The starting design was an antibody Fv modelled against a glutaredoxin from Bacillaceae, sitting mainly on one helix and its flanking loops. All structures and effects on binding described here came from prediction, not from experiment.

Target sequence: MEVIVFSAKSCGFCHQQSEFLKRNGVEFIEKDVMADKTVFQEFQSLGGTGTPFTIVKRDGAIASKITGFNKDKLVQDLGIEELNG

Starting design: VH: QVQLQQSGAELVKPGASVKLSCKASGYDFTYSQIQWVKQRPGQGLEWIGEIITFFRKINYNQKFKGKATLTVDTSSSTAYMQLSSLTSEDSAVYYCANDQLSKSYWGQGTTLTVSS VL: DVVMTQTPLSLPVSLGDQASISCRSSQSLVDSDGDYWLHWYLQKPGQSPKLLIYKASNRASGVPDRFSGSGSGTDFTLKISRVEAEDLGVYFCSQVTADSETFGGGTKLEIK

This is the structural model for those sequences.
Amino acid sequence: MEVIVFSAKSCGFCHQQSEFLKRNGVEFIEKDVMADKTVFQEFQSLGGTGTPFTIVKRDGAIASKITGFNKDKLVQDLGIEELNG
Amino acid sequence: QVQLQQSGAELVKPGASVKLSCKASGYDFTYSQIQWVKQRPGQGLEWIGEIITFFRKINYNQKFKGKATLTVDTSSSTAYMQLSSLTSEDSAVYYCANDQLSKSYWGQGTTLTVSS
Amino acid sequence: DVVMTQTPLSLPVSLGDQASISCRSSQSLVDSDGDYWLHWYLQKPGQSPKLLIYKASNRASGVPDRFSGSGSGTDFTLKISRVEAEDLGVYFCSQVTADSETFGGGTKLEIK
Repeated sequence: MEVIVFSAKSCGFCHQQSEFLKRNGVEFIEKDVMADKTVFQEFQSLGGTGTPFTIVKRDGAIASKITGFNKDKLVQDLGIEELNG
Repeated sequence: QVQLQQSGAELVKPGASVKLSCKASGYDFTYSQIQWVKQRPGQGLEWIGEIITFFRKINYNQKFKGKATLTVDTSSSTAYMQLSSLTSEDSAVYYCANDQLSKSYWGQGTTLTVSS
Repeated sequence: DVVMTQTPLSLPVSLGDQASISCRSSQSLVDSDGDYWLHWYLQKPGQSPKLLIYKASNRASGVPDRFSGSGSGTDFTLKISRVEAEDLGVYFCSQVTADSETFGGGTKLEIK
């Protein structure tokens, strides 16, 4: 399973999601859509409409696309068992 | 279907300014970018810059800083490029474009002629 | 500043020939995923440019499989396995960086 998060430094929900994923032991690659033209073009090509935008890949295929910090969908699609919760 | 419709040909005098438009349809303009490209007659393509509508971020080719000013009006789904202090070197076809990696959409081009 | 050099400037062919066009960048520009953001476009007479290949080797939507792109580092190639009349025009490479794009000078594919 590979998790990619498109984010921006000015995005409060991106920070909250990053902290949530780290607390739950989820490894992810973070890509800054504001810092790099190529990252924005990739984000747009995947249907990105806001940040954070999370892509879940399984066996090299996209299994889920999650727009915004949607805790319930992250828990469901990543198989998260909340440790503090 | 995605379309980029550009404004009509312009004939202007040296020293003037002109504002070219690029109206987008067939997709959500709010979450997009519009690039601008110059092509002089019989010559290659020259990237001017882009405006990323979602973040209101502008990247300019250094050569065009001070020459070109990029703006957008999201309520009309229209991107604009203003060219200032026009000279004969600014006579060209100007394209707007939207790049989505596997898909690339280009306007039909606007011919600008700067003539005394 | 990235400089893109295309060769040849003009490539005369017969229909059915294989064609090969080269693009060289002054810098190796690779992203963190190992991808080269080099694109190929075709501009037919009187038309806007159209994307053929993105990220060095991926065909754009609707592009026939006779077009292929390859290369790495600073050297990239566009190949056409069998040239058809609709393939004639000027080919441009471009390289995308974090904040800019640079086009090559173009290669005119024309009939002998």

H: and L: mark the binder's heavy and light chains, each numbered sequentially, and target residues have no prefix. The heavy-chain loops covered Met34, Thr49 and the helix residues Phe40, Gln41, Gln44 and Ser45. The light chain reached Lys31, Asp36, Thr38 and Gln41. Both chains met at Lys37, which formed a salt bridge with H:Glu50.

## Trial 1: L:Glu101

L:E101D shortened a CDR-L3 glutamate that only grazed Lys37. Predicted binding was reduced. The aspartate formed a salt bridge with Lys37, while hydrogen bonds from H:Gln35 to Lys37 and H:Asn98 to Gln44 disappeared. An added charge pair was evidently not enough in this setting.

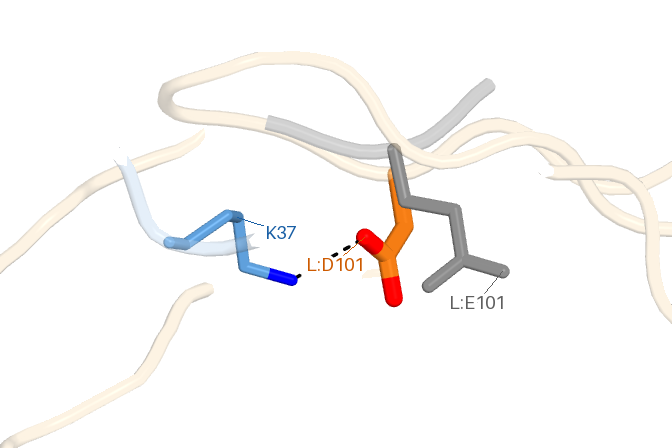
L:E101D beside Lys37, with the old side chain gray, the new one orange and the target blue. Each close-up shows one of several predicted models, with close polar atoms joined by dashes; the discussion ignores those that don't recur across predictions.

## Trial 2: CDR-H3 and CDR-L3

H:D99S, L:V96I and L:S100A were made together. H:Asp99 had brushed Gln41 and Gln44, L:Val96 had packed against Lys37, and L:Ser100 had lightly touched that lysine. The predicted effect was strongly negative. No reliable pose emerged, so contacts could not explain why such modest changes cost so much.

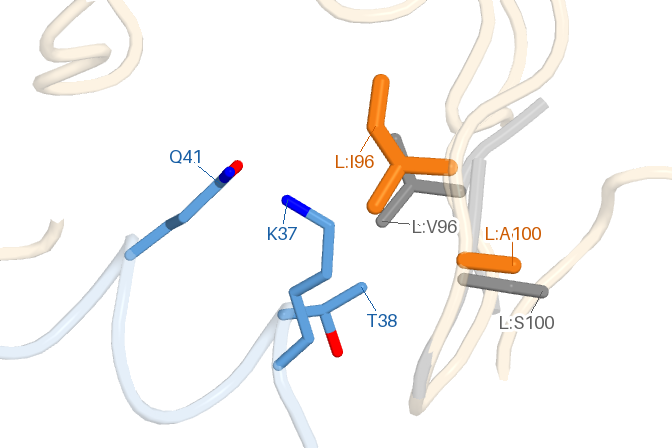
L:V96I and L:S100A near Lys37, Thr38 and Gln41.

## Trial 3: CDR-H1 and CDR-L3

H:Q33Y replaced a glutamine resting on Phe40. It came with L:T97A, at the edge of Asp36, Lys37 and Thr38, and L:A98S, where alanine packed on Asp36 and bonded backbone to backbone with Lys37. The variant was expected to be a weaker binder. H:Tyr33 added packing and a hydrogen bond with Gln41, and L:Ser98 kept the alanine's contacts. H:Gln35 and H:Asn98 again lost their bonds, but no single cause stood out.

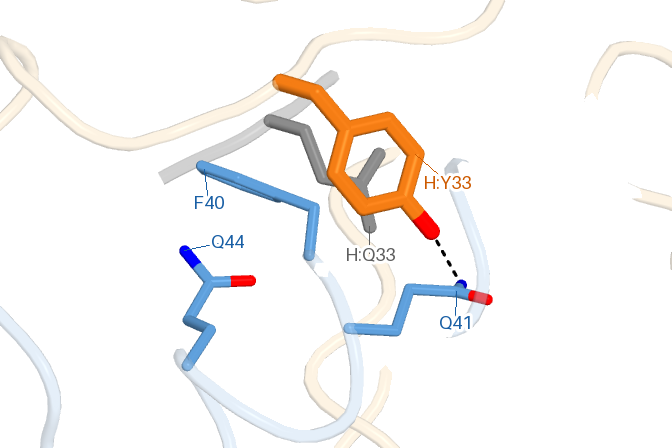
H:Q33Y with Phe40, Gln41 and Gln44.

## Trial 4: CDR-H2 and CDR-H3

H:K57L removed a lysine that lay against Met34 and bonded to its backbone, while H:L101M replaced a leucine touching Gln41 and Ser45. The pair was predicted to diminish binding sharply, and the complex could not be placed with confidence. Leucine cannot donate a side-chain hydrogen bond, which may have contributed.

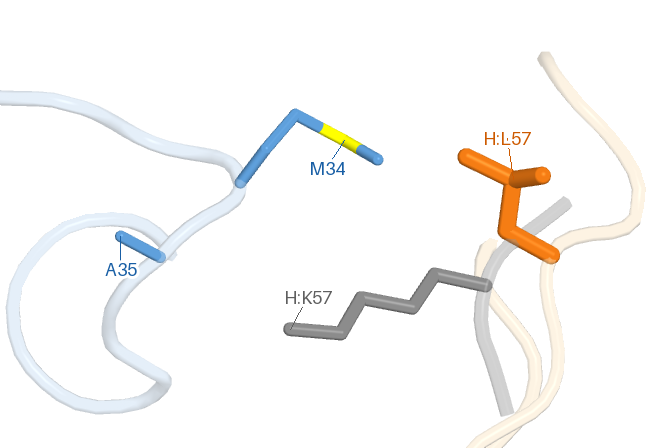
H:K57L overlaid on the working design's pose, beside Met34 and Ala35.

## Trial 5: L:Ala98

L:A98Y put an aromatic ring on the residue that met Asp36 and the Lys37 backbone. This design was predicted to bind worse. Tyrosine kept both interactions and gained none, leaving the decline unexplained.

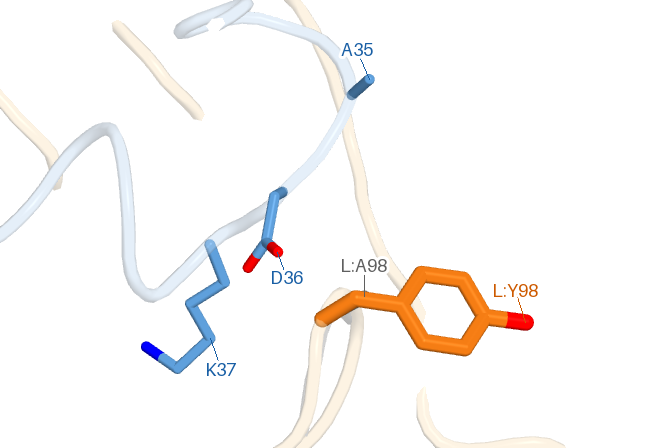
L:A98Y alongside Ala35, Asp36 and Lys37.

## Trial 6: H:Gln33

H:Q33M exchanged the glutamine on Phe40 for a flexible, nonpolar side chain. Predicted binding was improved, and this became the working design. Methionine packed against Lys37, Phe40 and Gln41, probably suiting the ring and the hydrocarbon stems around it. Backbone hydrogen bonds appeared from H:Asp99 to Gln41 and L:Ser100 to Lys37. The H:Gln35 and H:Asn98 bonds vanished here too, so their loss alone was unlikely to explain the earlier setbacks.

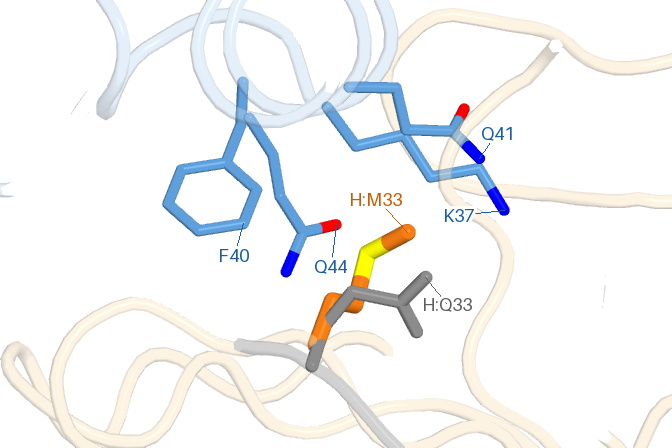
H:Q33M among Lys37, Phe40, Gln41 and Gln44.

## Trial 7: H:Ser102

H:S102N altered a CDR-H3 serine with no consistent target contact. Predicted binding was essentially unchanged, and the serine stayed. Asparagine just reached Ser45, apparently too lightly to matter.

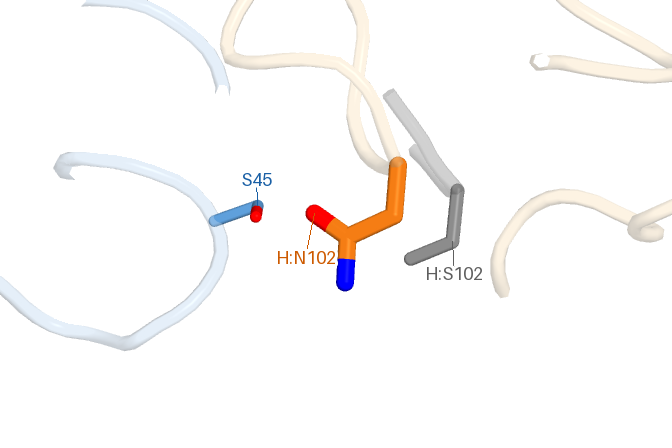
H:S102N near Ser45.

## Trial 8: CDR3 loops and light-chain framework

H:N98G and L:D99S changed residues that skimmed Gln44 and Lys37, respectively. L:W37Y shrank a framework tryptophan lying across Thr38, Gln41 and Glu42. The result was expected to be a much weaker binder. Tyrosine no longer packed on Glu42, glycine had no stable contact, and the backbone bonds from H:Asp99 and L:Ser100 were lost. Reduced helix coverage or a looser CDR-H3 could have been responsible.

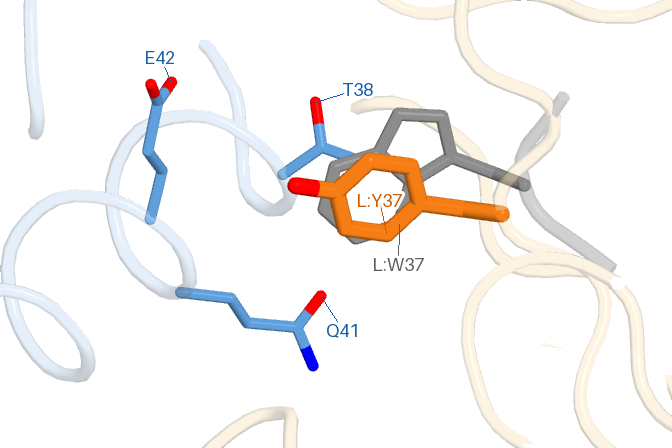
L:W37Y against Thr38, Gln41 and Glu42.

## Trial 9: CDR-H1, CDR-H2 and CDR-L1

H:D28N changed a residue grazing Thr49, and H:I52A trimmed one packed on Phe40. L:D33Y removed an aspartate paired with Lys31 but close to the like-charged Glu42. The predicted effect was negative. Alanine hardly reached Phe40, and tyrosine offered Lys31 packing in place of a salt bridge. H:Met33 also lost Gln41, and H:Tyr31 and H:Asp99 lost backbone bonds to the helix. Together these losses probably outweighed any relief of repulsion.

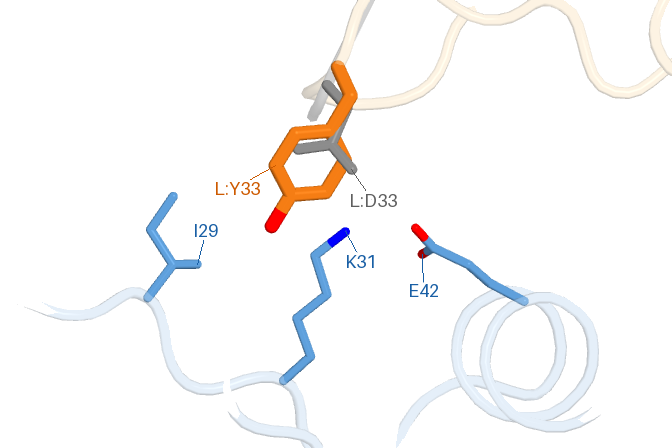
L:D33Y with Ile29, Lys31 and Glu42.

## Trial 10: CDR-H1, CDR-H3 and CDR-L3

H:D28S, H:L101T and L:S100T replaced residues that respectively brushed Thr49, packed on Gln41 and Ser45, and bonded through the backbone to Lys37. The combination was predicted to bind far worse. L:Thr100 kept its bond, but H:Ser28 lost contact and H:Thr101 only skimmed the helix. A polar residue may have suited H:101 poorly, though it was not tested alone.

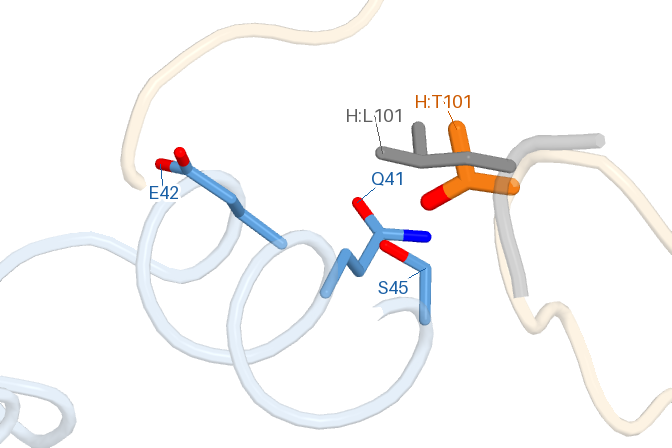
H:L101T facing Gln41, Glu42 and Ser45.

## Trial 11: H:Tyr31 and H:Lys57

H:Y31R replaced a ring that covered Phe40, Phe43, Thr49 and Gly50, on a residue whose backbone bonded to Gln44. H:K57V removed the donor to Met34's backbone. Predicted binding was reduced. Arginine kept the Gln44 bond and added one to Thr49's backbone, while H:Phe54 took up packing on Phe40 and Phe43. Valine made little contact with Met34, and H:Met33 lost Lys37. As in trial 4, the missing lysine was a plausible cause.

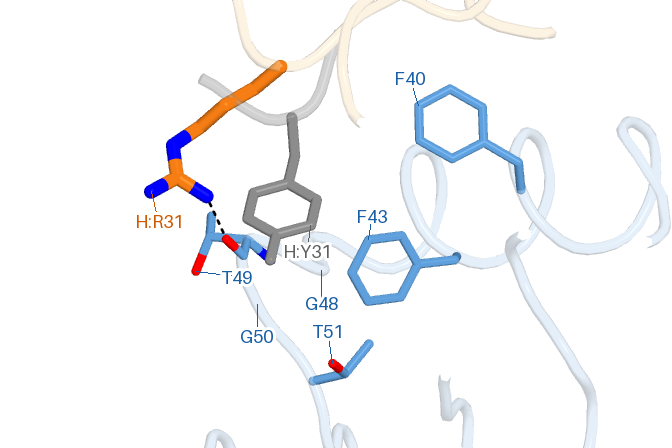
H:Y31R near Phe40, Phe43 and the stretch from Gly48 to Thr51.

## Trial 12: H:Glu50 and L:Ala98

H:E50Y replaced Lys37's salt-bridge partner, and L:A98R enlarged the alanine beside Asp36 and Lys37. The predicted effect was neutral, so neither was kept. Tyrosine still packed on Lys37, H:Gln35 regained its bond to that lysine, and L:Arg98 added a backbone bond with Thr38. These gains may have offset the lost charge pair.

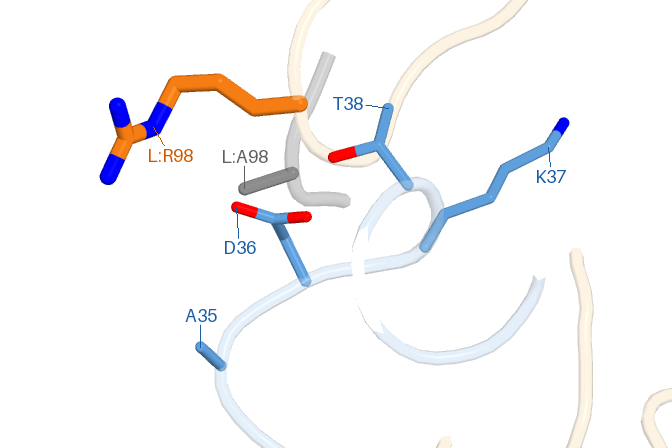
L:A98R beside Ala35, Asp36, Lys37 and Thr38.

## Trial 13: H:Tyr31 and H:Asp99

H:Y31N removed the ring from the patch around Phe43 and Thr49, and H:D99T changed the residue whose backbone bonded to Gln41. The pair was predicted to boost binding, and both entered the working design. Asparagine kept the Gln44 bond and added one to Gly48's backbone, while threonine hydrogen-bonded to Gln41. H:Phe54 now covered Phe40, Phe43 and Thr49, although CDR-H3 lost some packing. A polar H:31 with a neighbouring ring may have suited this patch, but neither replacement was isolated.

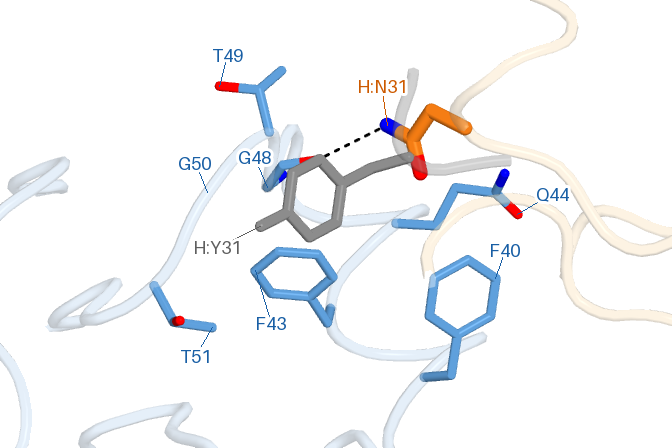
H:Y31N with Phe40, Phe43, Gln44 and the stretch from Gly48 to Thr51.

## Trial 14: H:Asn31 and L:Trp37

H:N31D placed a charge on the residue bonding to Gln44 and Gly48, and L:W37Y replaced the tryptophan on Thr38 and Gln41. A weaker binder was expected. Aspartate, lacking asparagine's donor group, lost the Gly48 bond. Tyrosine lost Gln41, and H:Met33 stopped packing on Lys37. Either replacement could have contributed.

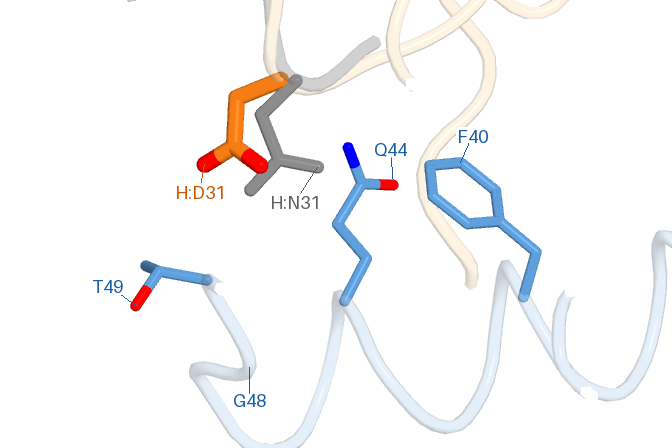
H:N31D near Phe40, Gln44, Gly48 and Thr49.

## Trial 15: H:Leu101

H:L101I moved the branch point of a side chain now packed only on Ser45. Predicted binding held steady, and leucine was retained. Isoleucine spread across Gln41, Glu42 and Ser45, suggesting that broader packing here was worth little.

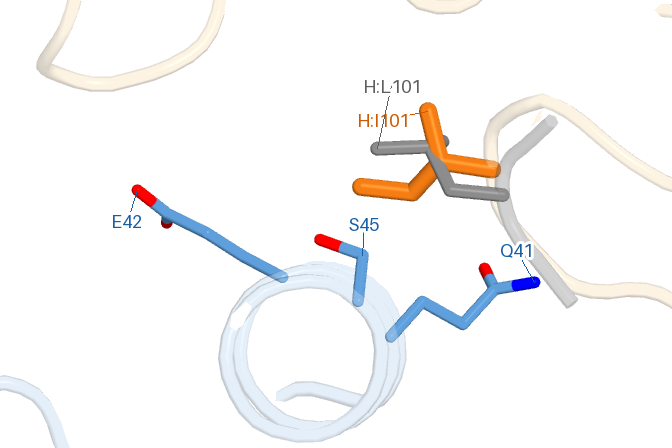
H:L101I against Gln41, Glu42 and Ser45.

## Trial 16: H:Glu50 and L:Asp33

H:E50Q and L:D33G removed the acids paired with Lys37 and Lys31, respectively. Predicted binding was greatly reduced. Glutamine still hydrogen-bonded to Lys37, but glycine made no lasting contact and H:Phe54 lost its packing. Since H:Glu50 had been replaceable in trial 12, the cost may have come from losing L:Asp33 or both charges together.

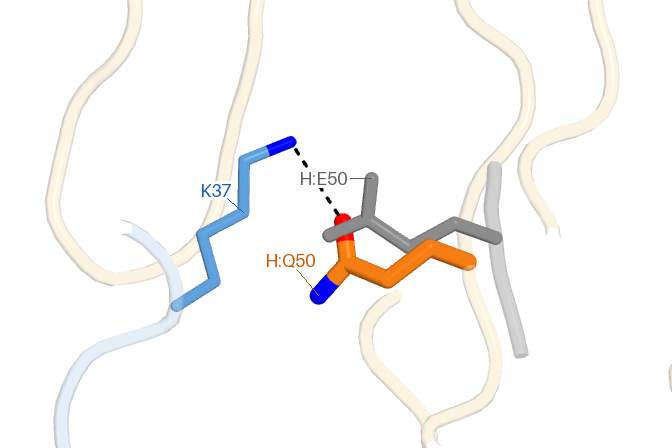
H:E50Q beside Lys37.

## Trial 17: CDR-H3, CDR-L1 and CDR-L3

H:T99P replaced the threonine bonded to Gln41, L:L29Y changed a leucine with no regular target contact, and L:E101D revisited the glutamate grazing Lys37. This variant was predicted to bind better and became the working design. Proline bonded to Gln41 through its backbone. Tyrosine packed on Thr38 and hydrogen-bonded to it and Asp36. Aspartate paired with Lys37, while L:Ser100 lost its bond there. Because L:E101D alone had been unfavorable on the starting design, the tyrosine's new foothold or a stiffer CDR-H3 seemed likelier explanations.

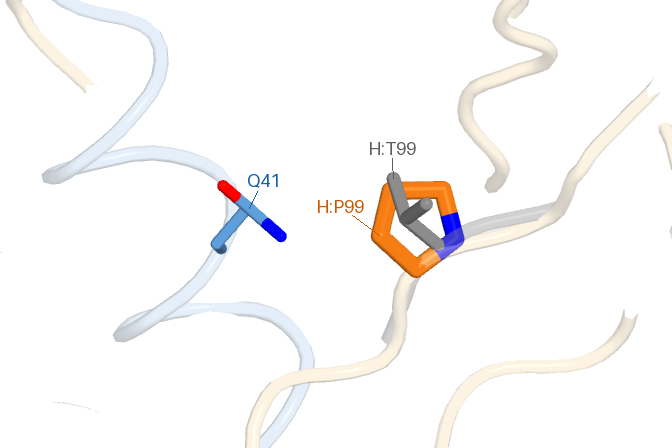
H:T99P next to Gln41.

## Trial 18: CDR-H1, CDR-H3 and CDR-L3

H:N31W replaced the asparagine bonded to Gln44 and Gly48, and H:L101A trimmed the leucine on Ser45. L:V96T altered a valine in light contact with Lys37, Thr38 and Gln41. Predicted binding was about the same, and none was adopted. Tryptophan packed on Phe43, Thr49, Gly50 and Thr51, while H:Phe54 lost its packing, suggesting that one ring had simply substituted for another. Alanine made a backbone bond with Gln41, and threonine packed on Thr38.

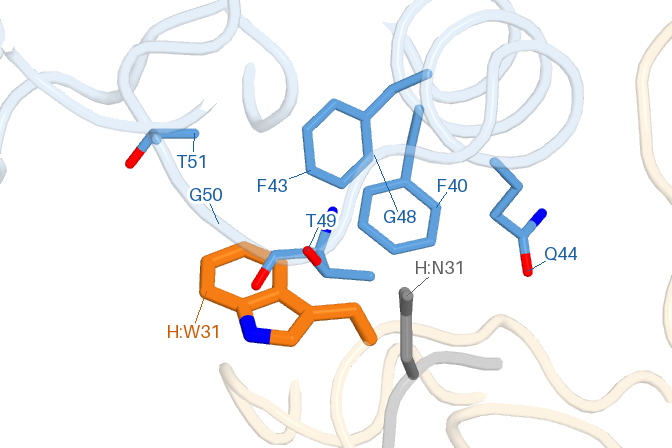
H:N31W with Phe40, Phe43, Gln44 and the stretch from Gly48 to Thr51.

## The resulting design

The best design came from trial 17 and differed from the start by H:Y31N, H:Q33M, H:D99P, L:L29Y and L:E101D. It was predicted to bind far better, with a confidently modelled interface.

Final design: VH: QVQLQQSGAELVKPGASVKLSCKASGYDFTNSMIQWVKQRPGQGLEWIGEIITFFRKINYNQKFKGKATLTVDTSSSTAYMQLSSLTSEDSAVYYCANPQLSKSYWGQGTTLTVSS VL: DVVMTQTPLSLPVSLGDQASISCRSSQSYVDSDGDYWLHWYLQKPGQSPKLLIYKASNRASGVPDRFSGSGSGTDFTLKISRVEAEDLGVYFCSQVTADSDTFGGGTKLEIK

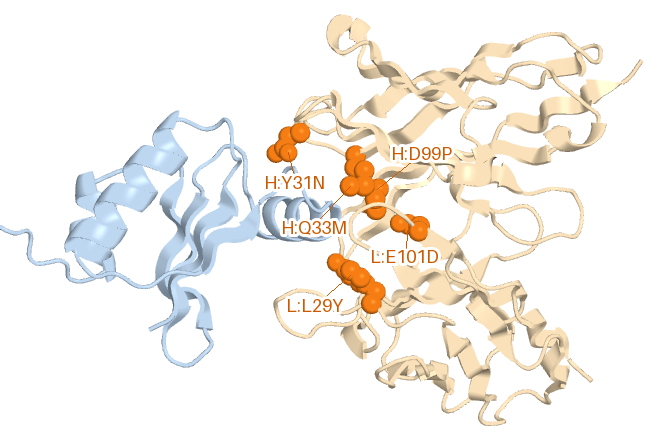
The whole complex, with the target pale blue, the binder pale orange and side chains differing from the start as orange spheres.

## What the target wanted

The predictions favored nonpolar cover for the helix around Phe40. H:Met33, the only replacement favorable on its own, worked alongside H:Ile52 and H:Phe54, while H:Phe55 covered Val33 and Met34 and L:Trp37 covered Thr38 and Gln41.

Around that core, the favored design offered neutral hydrogen-bonding partners: H:Asn31 for Gln44 and Gly48, L:Tyr29 for Asp36 and Thr38, and the backbones of H:Pro99 and L:Ala98 for Gln41 and Lys37. H:Lys57 bonded to Met34's backbone. Acids met the lysines, with L:Asp33 at Lys31 and H:Glu50 and L:Asp101 at Lys37, although a salt bridge to Lys37 was no guarantee of a predicted gain.

Every variant lacking H:Lys57, L:Asp33 or L:Trp37 was predicted to bind worse, always alongside other replacements, so those residues appeared safest left alone. Tyrosine at L:98 was also disfavored, and extra contacts from H:101 or H:102 brought no predicted benefit.